The binder covers a mostly nonpolar patch of β-strands on vanillate O-demethylase oxygenase from Nitratireductor indicus. Valines, alanines, methionines and tryptophans make up much of this surface, with a glutamate and a histidine-bearing loop at its rim.

Target sequence: MSGHARAVWVAVAESGEVGRHLLACNAGDRPLVLFRRENGDPAALDDECWHRMLPLSNGRLEGDQLICAYHGLAFDPEGRCVRARLGPPPRNACVQAYPAVEAHGMVWVRIEMTEMPENGGSIGLGSVRSALPPQ

Starting design, a 65-residue minibinder: GMSDEEKAKKIIKEILEVKGWKKLSKKELYQLIRKKASKNGLDTSNAEYYMDIAFKIYKELKKLA

Folding the sequences together gives this model.
Amino acid sequence: MSGHARAVWVAVAESGEVGRHLLACNAGDRPLVLFRRENGDPAALDDECWHRMLPLSNGRLEGDQLICAYHGLAFDPEGRCVRARLGPPPRNACVQAYPAVEAHGMVWVRIEMTEMPENGGSIGLGSVRSALPPQ
Amino acid sequence: GMSDEEKAKKIIKEILEVKGWKKLSKKELYQLIRKKASKNGLDTSNAEYYMDIAFKIYKELKKLA
């Protein structure tokens, strides 16, 4: 069976590991950054800054904004750039956000994943073979 | 087809055959559960449904560890 993207819920961290700080983790092969909003709800973003120079997890959390260490861009929990250090935020600056919920002592994140057959060859995640659809 | 309970039991049986499963972290064990759940036809995309079944499988495995 060829790879075909589908939504999956992945347990990515124990609830006690996620707090008012930035936690790097993985959902499958996707690097993510997790944190708790001020209201306690988990949030999950791609762990790659818009400038692609440093992981977002190297930054800091101010209120519900994640501040990138490289250029000081601030991202909300939906991945939108809402503030820049100098001037207005770039109009197209964003990072991918993922639905995150808490259940059974774990934080779970919904991602799109291509299931690879155990006896199949390597299957890329590119659009040519069955792209992982955007959220 | 197999009921979800029958699928869960089969997943547990398959995991018991994996050498070193008792040494997996909680996170690693949930990853293994997900792979076996997908192989055995559980719907891993349905949030509350899948998370509840995965938790039940996890609890049964922890009793055996």
């Amino acid at each position: 069976m060829s790879g075909h993207a589908r939504a999956v819920w992945v347990a990515v961290a124990e609830s006690g590991e996620v707090g008012r700080h930035l936690l790097a983790c993985n959902a499958g092969d996707r690097p993510l950054v997790l944190f708790r909003r001020e209201n306690g709800d988990p949030a999950a973003l791609d762990d790659e800054c818009w400038h692609r120079m440093l992981p977002l997890s190297n930054g800091r959390l101010e209120g519900d904004q994640l501040i990138c260490a490289y250029h000081g861009l601030a991202f909300d929990p939906e991945g939108r750039c809402v503030r820049a250090r100098l001037g207005p935020p770039p109009r197209n600056a964003c990072v991918q956000a993922y639905p995150a919920v808490e259940a059974h002592g774990m934080v779970w994140v919904r991602i799109e994943m291509t299931e690879m057959p155990e006896n199949g060859g390597s299957i890329g995640l590119g659009s040519v073979r069955s792209a992982l659809p955007p959220q | 087809g197999m009921s979800d309970e029958e699928k869960a039991k089969k997943i547990i049986k398959e995991i018991l055959e994996v050498k070193g499963w008792k040494k997996l972290s909680k996170k690693e064990l949930y990853q293994l559960i997900r792979k076996k759940a997908s192989k055995n036809g559980l719907d891993t995309s349905n949030a509350e449904y899948y998370m509840d079944i995965a938790f039940k499988i996890y609890k049964e495995l922890k009793k055996l560890a």

The binder meets the patch with its second and third helices and the loop between them. All structures and outcomes here are computed, so a model's prediction, not an experiment, decides how each design ranks. Each trial mutates the binder and is compared with the parent, the best design so far.

Trial 1 is R34D, in helix 2, where the arginine lies against target V10 and M113. The variant ranks worse. The binder shifts, and D34 keeps V10 and hydrogen-bonds to the backbone of target A11, but loses M113. A short, charged side chain probably covers this nonpolar spot poorly.

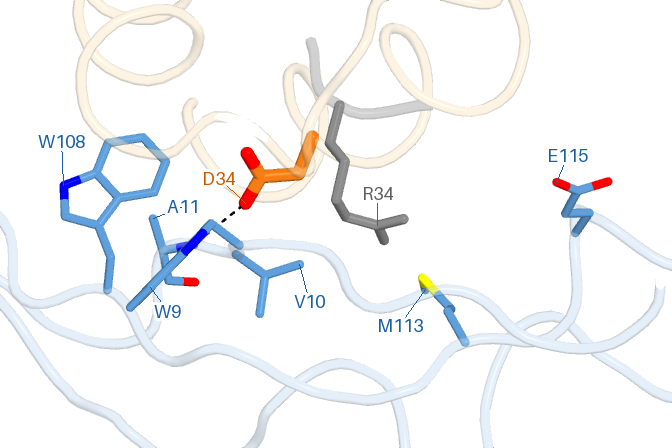
R34D near target V10, A11 and M113, with the old side chain gray, the new one orange and target residues blue. These views use one predicted model apiece and draw its polar contacts as dashes; the text goes by what most predictions agree on, which may be fewer bonds.

Trial 2 combines K26E/F55M. K26, in helix 2, rests on target E14 and M106, and F55, in helix 3, on target H104. By the model, the variant is far less likely to bind, and it has no reliable pose. Placing a negative charge beside E14 is a plausible cause, though the mutations are not separated.

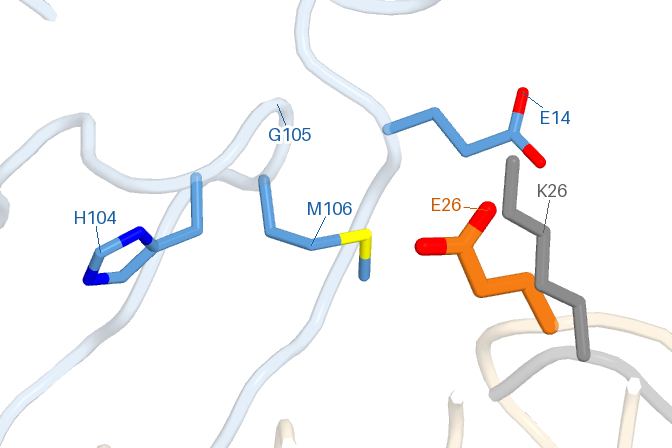
K26E with target E14, H104 and M106.

Trial 3, A47K, replaces a helix 3 alanine that sits against target W9. The predicted loss is large, and the model cannot place the binder with confidence. There may be no room for a long, charged side chain so near the tryptophan.

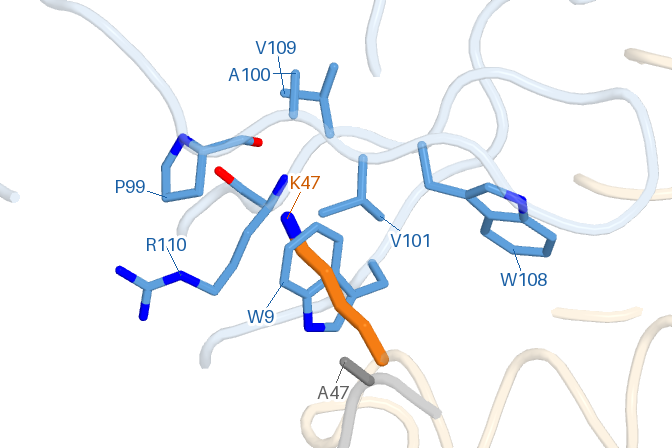
A47K laid onto the parent's pose, near target W9, V101 and W108.

In trial 4, Y30V removes a helix 2 ring that spans target A11, M106 and W108. It ranks far worse, with no dependable pose. Valine is presumably too short to bridge that surface.

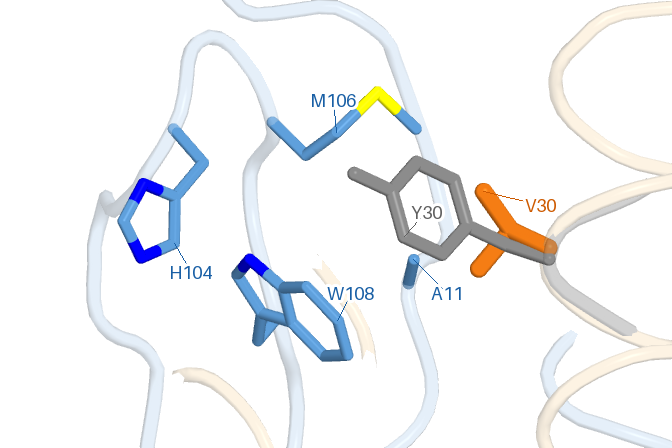
Y30V laid onto the parent's pose, with target A11, M106 and W108.

Trial 5 tries A47V at the alanine facing target W9. The result is a large predicted loss. Valine still touches W9, but the binder moves, and its K27 forms a salt bridge with target E17. Even modest extra bulk seems to push the helix out of place.

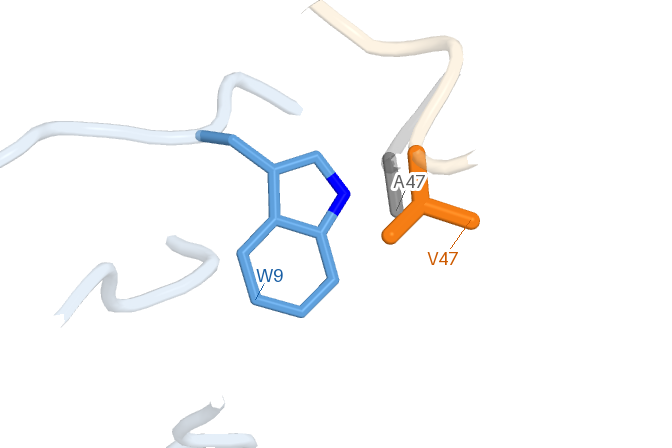
A47V beside target W9, with the parent laid onto the new pose.

Trial 6 is K26M, at the lysine lying on target E14 and M106. The model finds it much less likely to bind. Methionine touches the same residues in a shifted pose, so the missing positive charge near E14 probably matters, which would also fit K26E.

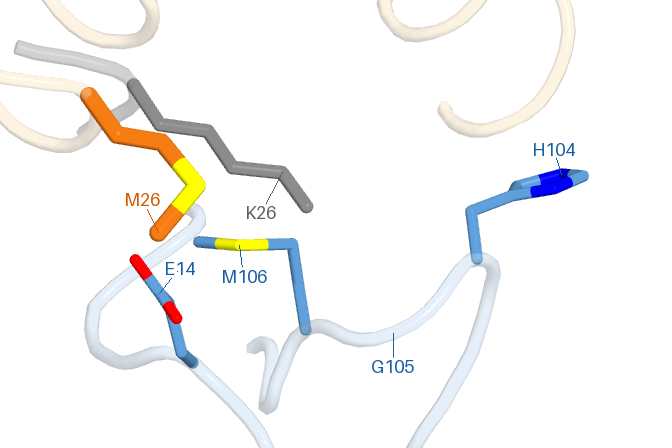
K26M with target E14, H104 and M106.

Trial 7, R34L, returns to the arginine on target V10 and M113. It ranks better and becomes the parent. The pose adjusts, L34 lies against target V8 and V10, and binder Q31 also reaches V10. Leucine likely suits these valines better than charged arginine or aspartate does.

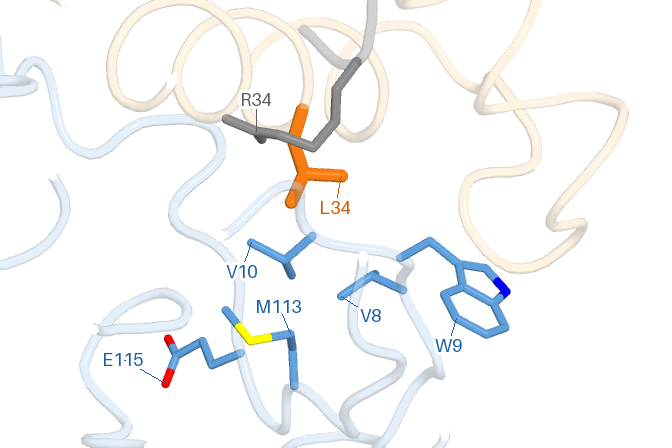
R34L with target V8, V10 and M113.

Trial 8 makes M51I in helix 3, where methionine nestles among target W9, V101, A103 and W108. A large predicted loss follows, and no pose is trustworthy. The stiffer, β-branched isoleucine may fit poorly in this parent's arrangement.

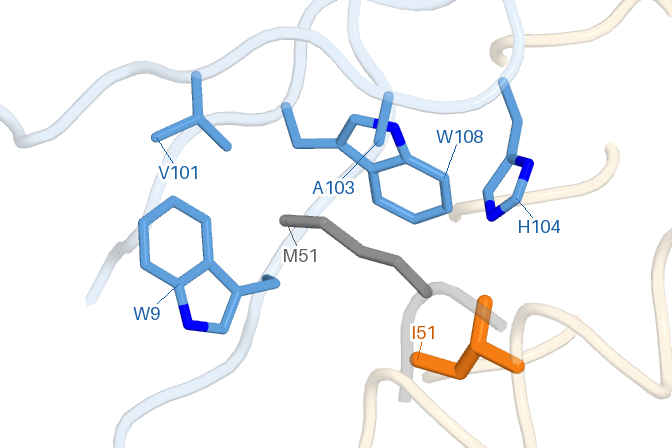
M51I laid onto the parent's pose, among target W9, V101, A103 and W108.

Trial 9 pairs L32W/A47W. L32, in helix 2, only grazes target L125, while A47 faces target W9. The pair ranks far worse. W32 makes no lasting contact and W47 reaches W9 and V101, but the binder shifts and its Q31 loses target V10 and A11. Crowding at 47 would agree with the earlier trials, though L32W may contribute.

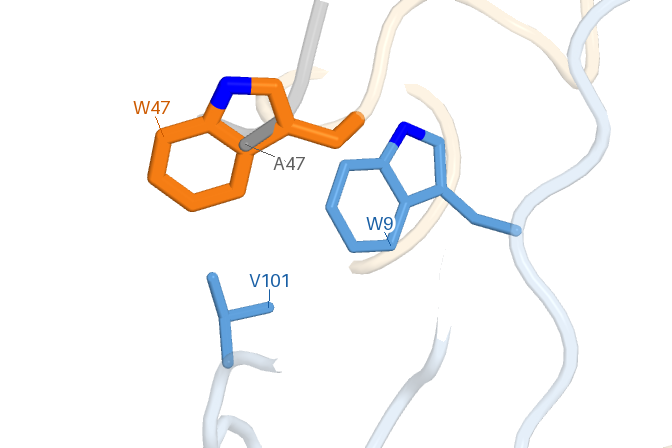
A47W with target W9 and V101.

Trial 10 is L24I/E28F. L24, in a loop, has no regular target contact, and E28, in helix 2, brushes target L125 and A131. The ranking is essentially unchanged, and the parent stays. In a shifted pose, I24 meets target P133 and F28 finds no stable partner. Both positions appear peripheral.

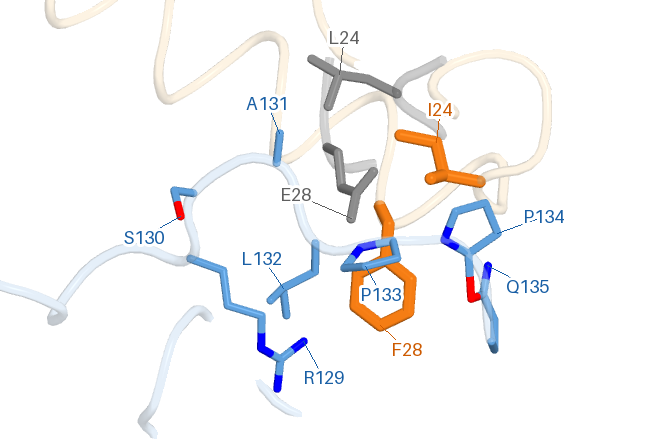
L24I/E28F near target A131, L132 and P133.

Trial 11, L42G, changes a residue in the loop between helices 2 and 3 that makes no consistent target contact. The variant is far less likely to bind, by the model. Glycine makes none either, but the pose moves, binder T44 leaves target V8, and both T44 and S45 lose their hydrogen bonds to target W9. The leucine probably braces the loop from within the binder.

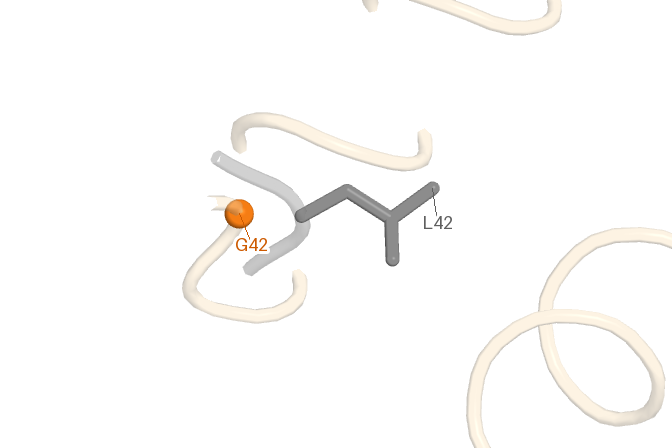
L42G, with no target residue close enough to draw.

Trial 12 tests M51I/D52P. M51 sits among target W9, V101, A103 and W108, and D52 hydrogen-bonds to target H104. The predicted loss is large, with no credible pose. Proline cannot make that side-chain bond and tends to distort helices, but M51I alone does similar damage in this parent, so the proline's share is unknown.

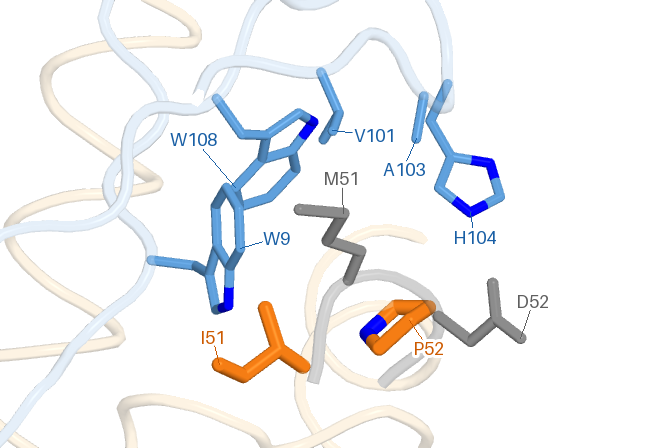
M51I/D52P laid onto the parent's pose, near target W9, H104 and W108.

Trial 13 joins Y30M/T44L. Y30 covers target A11, M106 and W108, while T44, in the loop, touches target V8 and pairs backbone to backbone with W9. This ranks much worse, and the model settles on no pose. Losing the ring would echo Y30V, but leucine could also disturb the loop.

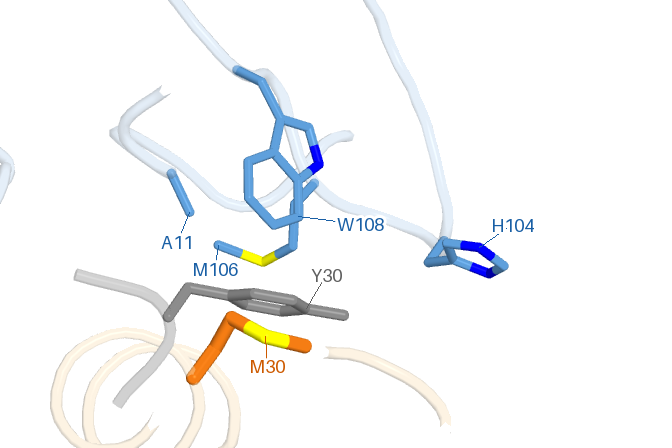
Y30M with target A11, M106 and W108.

Trial 14 is Q31N/S38I, both in helix 2. Q31 touches target V10 and hydrogen-bonds to the backbone of target A11 and N26, whereas S38 has no persistent contact. The pair gives a predicted gain and is carried forward as the parent. The binder shifts so that I38 rests on target M113, N31 only skims V10 and A11, and L34 leaves V10. The new nonpolar contact may outweigh those losses, but neither mutation is tested alone.

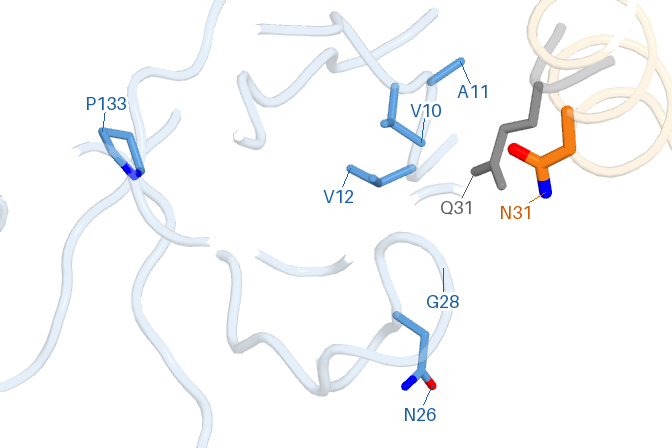
Q31N with target V10, A11 and N26.

Trial 15 repeats M51I in the new parent, where the methionine touches target V101, A103 and W108. It ranks about the same and is not kept. I51 lies against target W9 and W108, and binder Y50 loses W108. Tolerance for isoleucine evidently depends on the surrounding design, perhaps through the altered pose, though the contacts do not settle why.

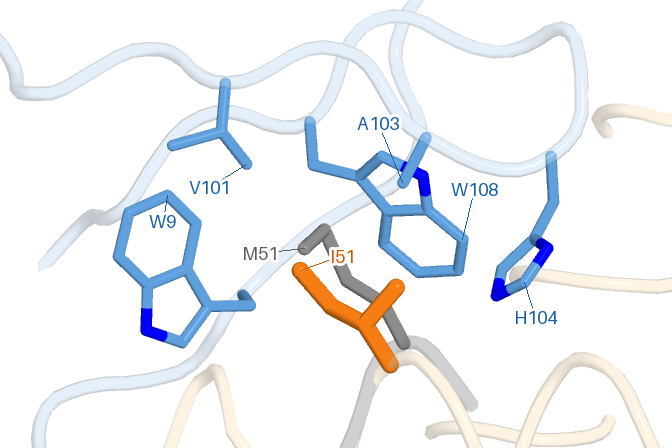
M51I among target W9, V101, A103 and W108.

Trial 16, A47G, removes the methyl group facing target W9. The model sees no real change, so alanine stays. Glycine scarcely reaches W9, the pose shifts, and binder M51 loses target A103. Smallness seems to matter more here than the methyl contact.

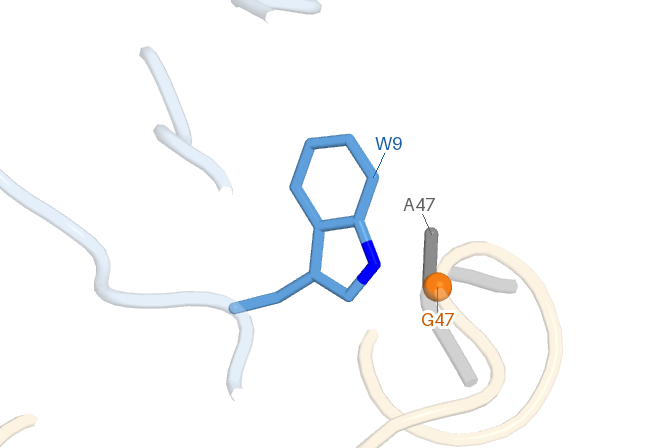
A47G beside target W9.

Trial 17 makes Y49K/F55A in helix 3. Y49 has no sustained target contact, and F55 leans on target H104. The variant ranks level with the parent, which is retained. K49 stays clear of the target, A55 still touches H104, and binder M51 trades target A103 for W9. The ring at 55 appears dispensable, which points further toward K26E as the problem in trial 2.

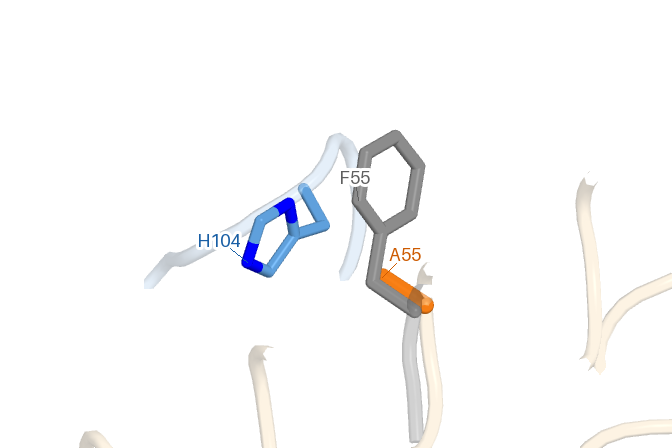
F55A beside target H104.

Trial 18 is K63R, at a lysine near the end of helix 3 that does not engage the target. There is neither a predicted gain nor a loss, and the parent stands. Arginine also stays off the target, as expected for a like-charged swap away from the interface.

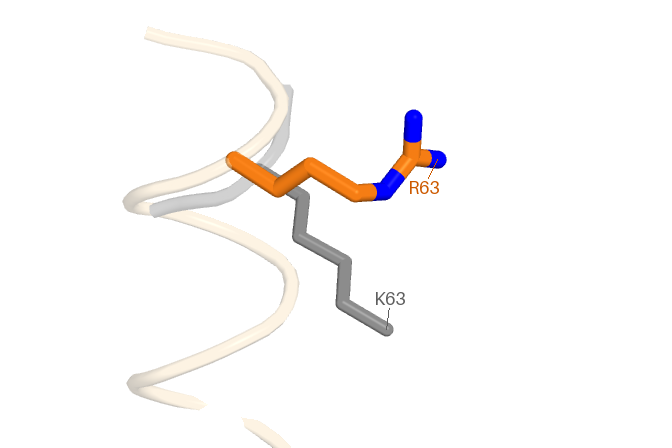
K63R, with no target residue near enough to draw.

The best design comes from trial 14 and carries Q31N/R34L/S38I. It ranks better than the start, and the model is confident of its interface.

Final sequence: GMSDEEKAKKIIKEILEVKGWKKLSKKELYNLILKKAIKNGLDTSNAEYYMDIAFKIYKELKKLA

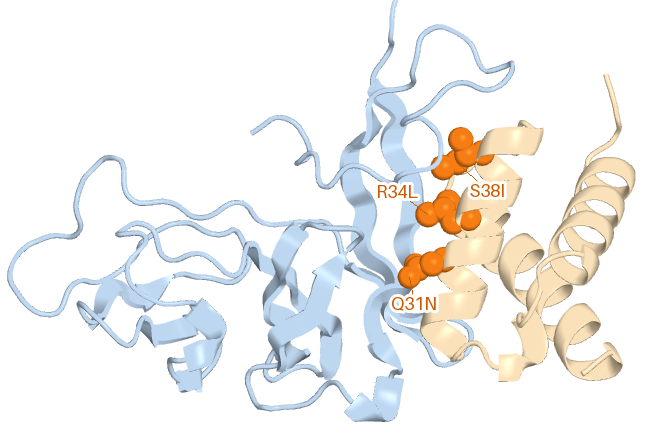
The final complex, target pale blue and binder pale orange, with side chains that differ from the start as orange spheres.

Against this target, the predictions favor nonpolar coverage of the strands. On helix 2, that means tyrosine at 30 over target A11, M106 and W108, and leucine rather than a charged residue at 34, by target V8. Isoleucine at 38 on target M113 is favored in combination with N31. At the rim, the model prefers lysine at 26, beside target E14. In the loop, binder T44 and S45 hydrogen-bond to target W9, apparently supported by L42.

On helix 3, the predictions favor alanine or glycine at 47, facing target W9. Methionine is the safer choice at 51, against target V101, A103 and W108, since isoleucine is tolerated in only one parent. Binder Y50 on target W108 and D52 on H104 persist but are never mutated alone, while positions 24, 28, 49, 55 and 63 accept some change. The changes to avoid, by the model, are added bulk at 47, loss of the ring at 30 or the positive charge at 26, aspartate at 34 and glycine at 42.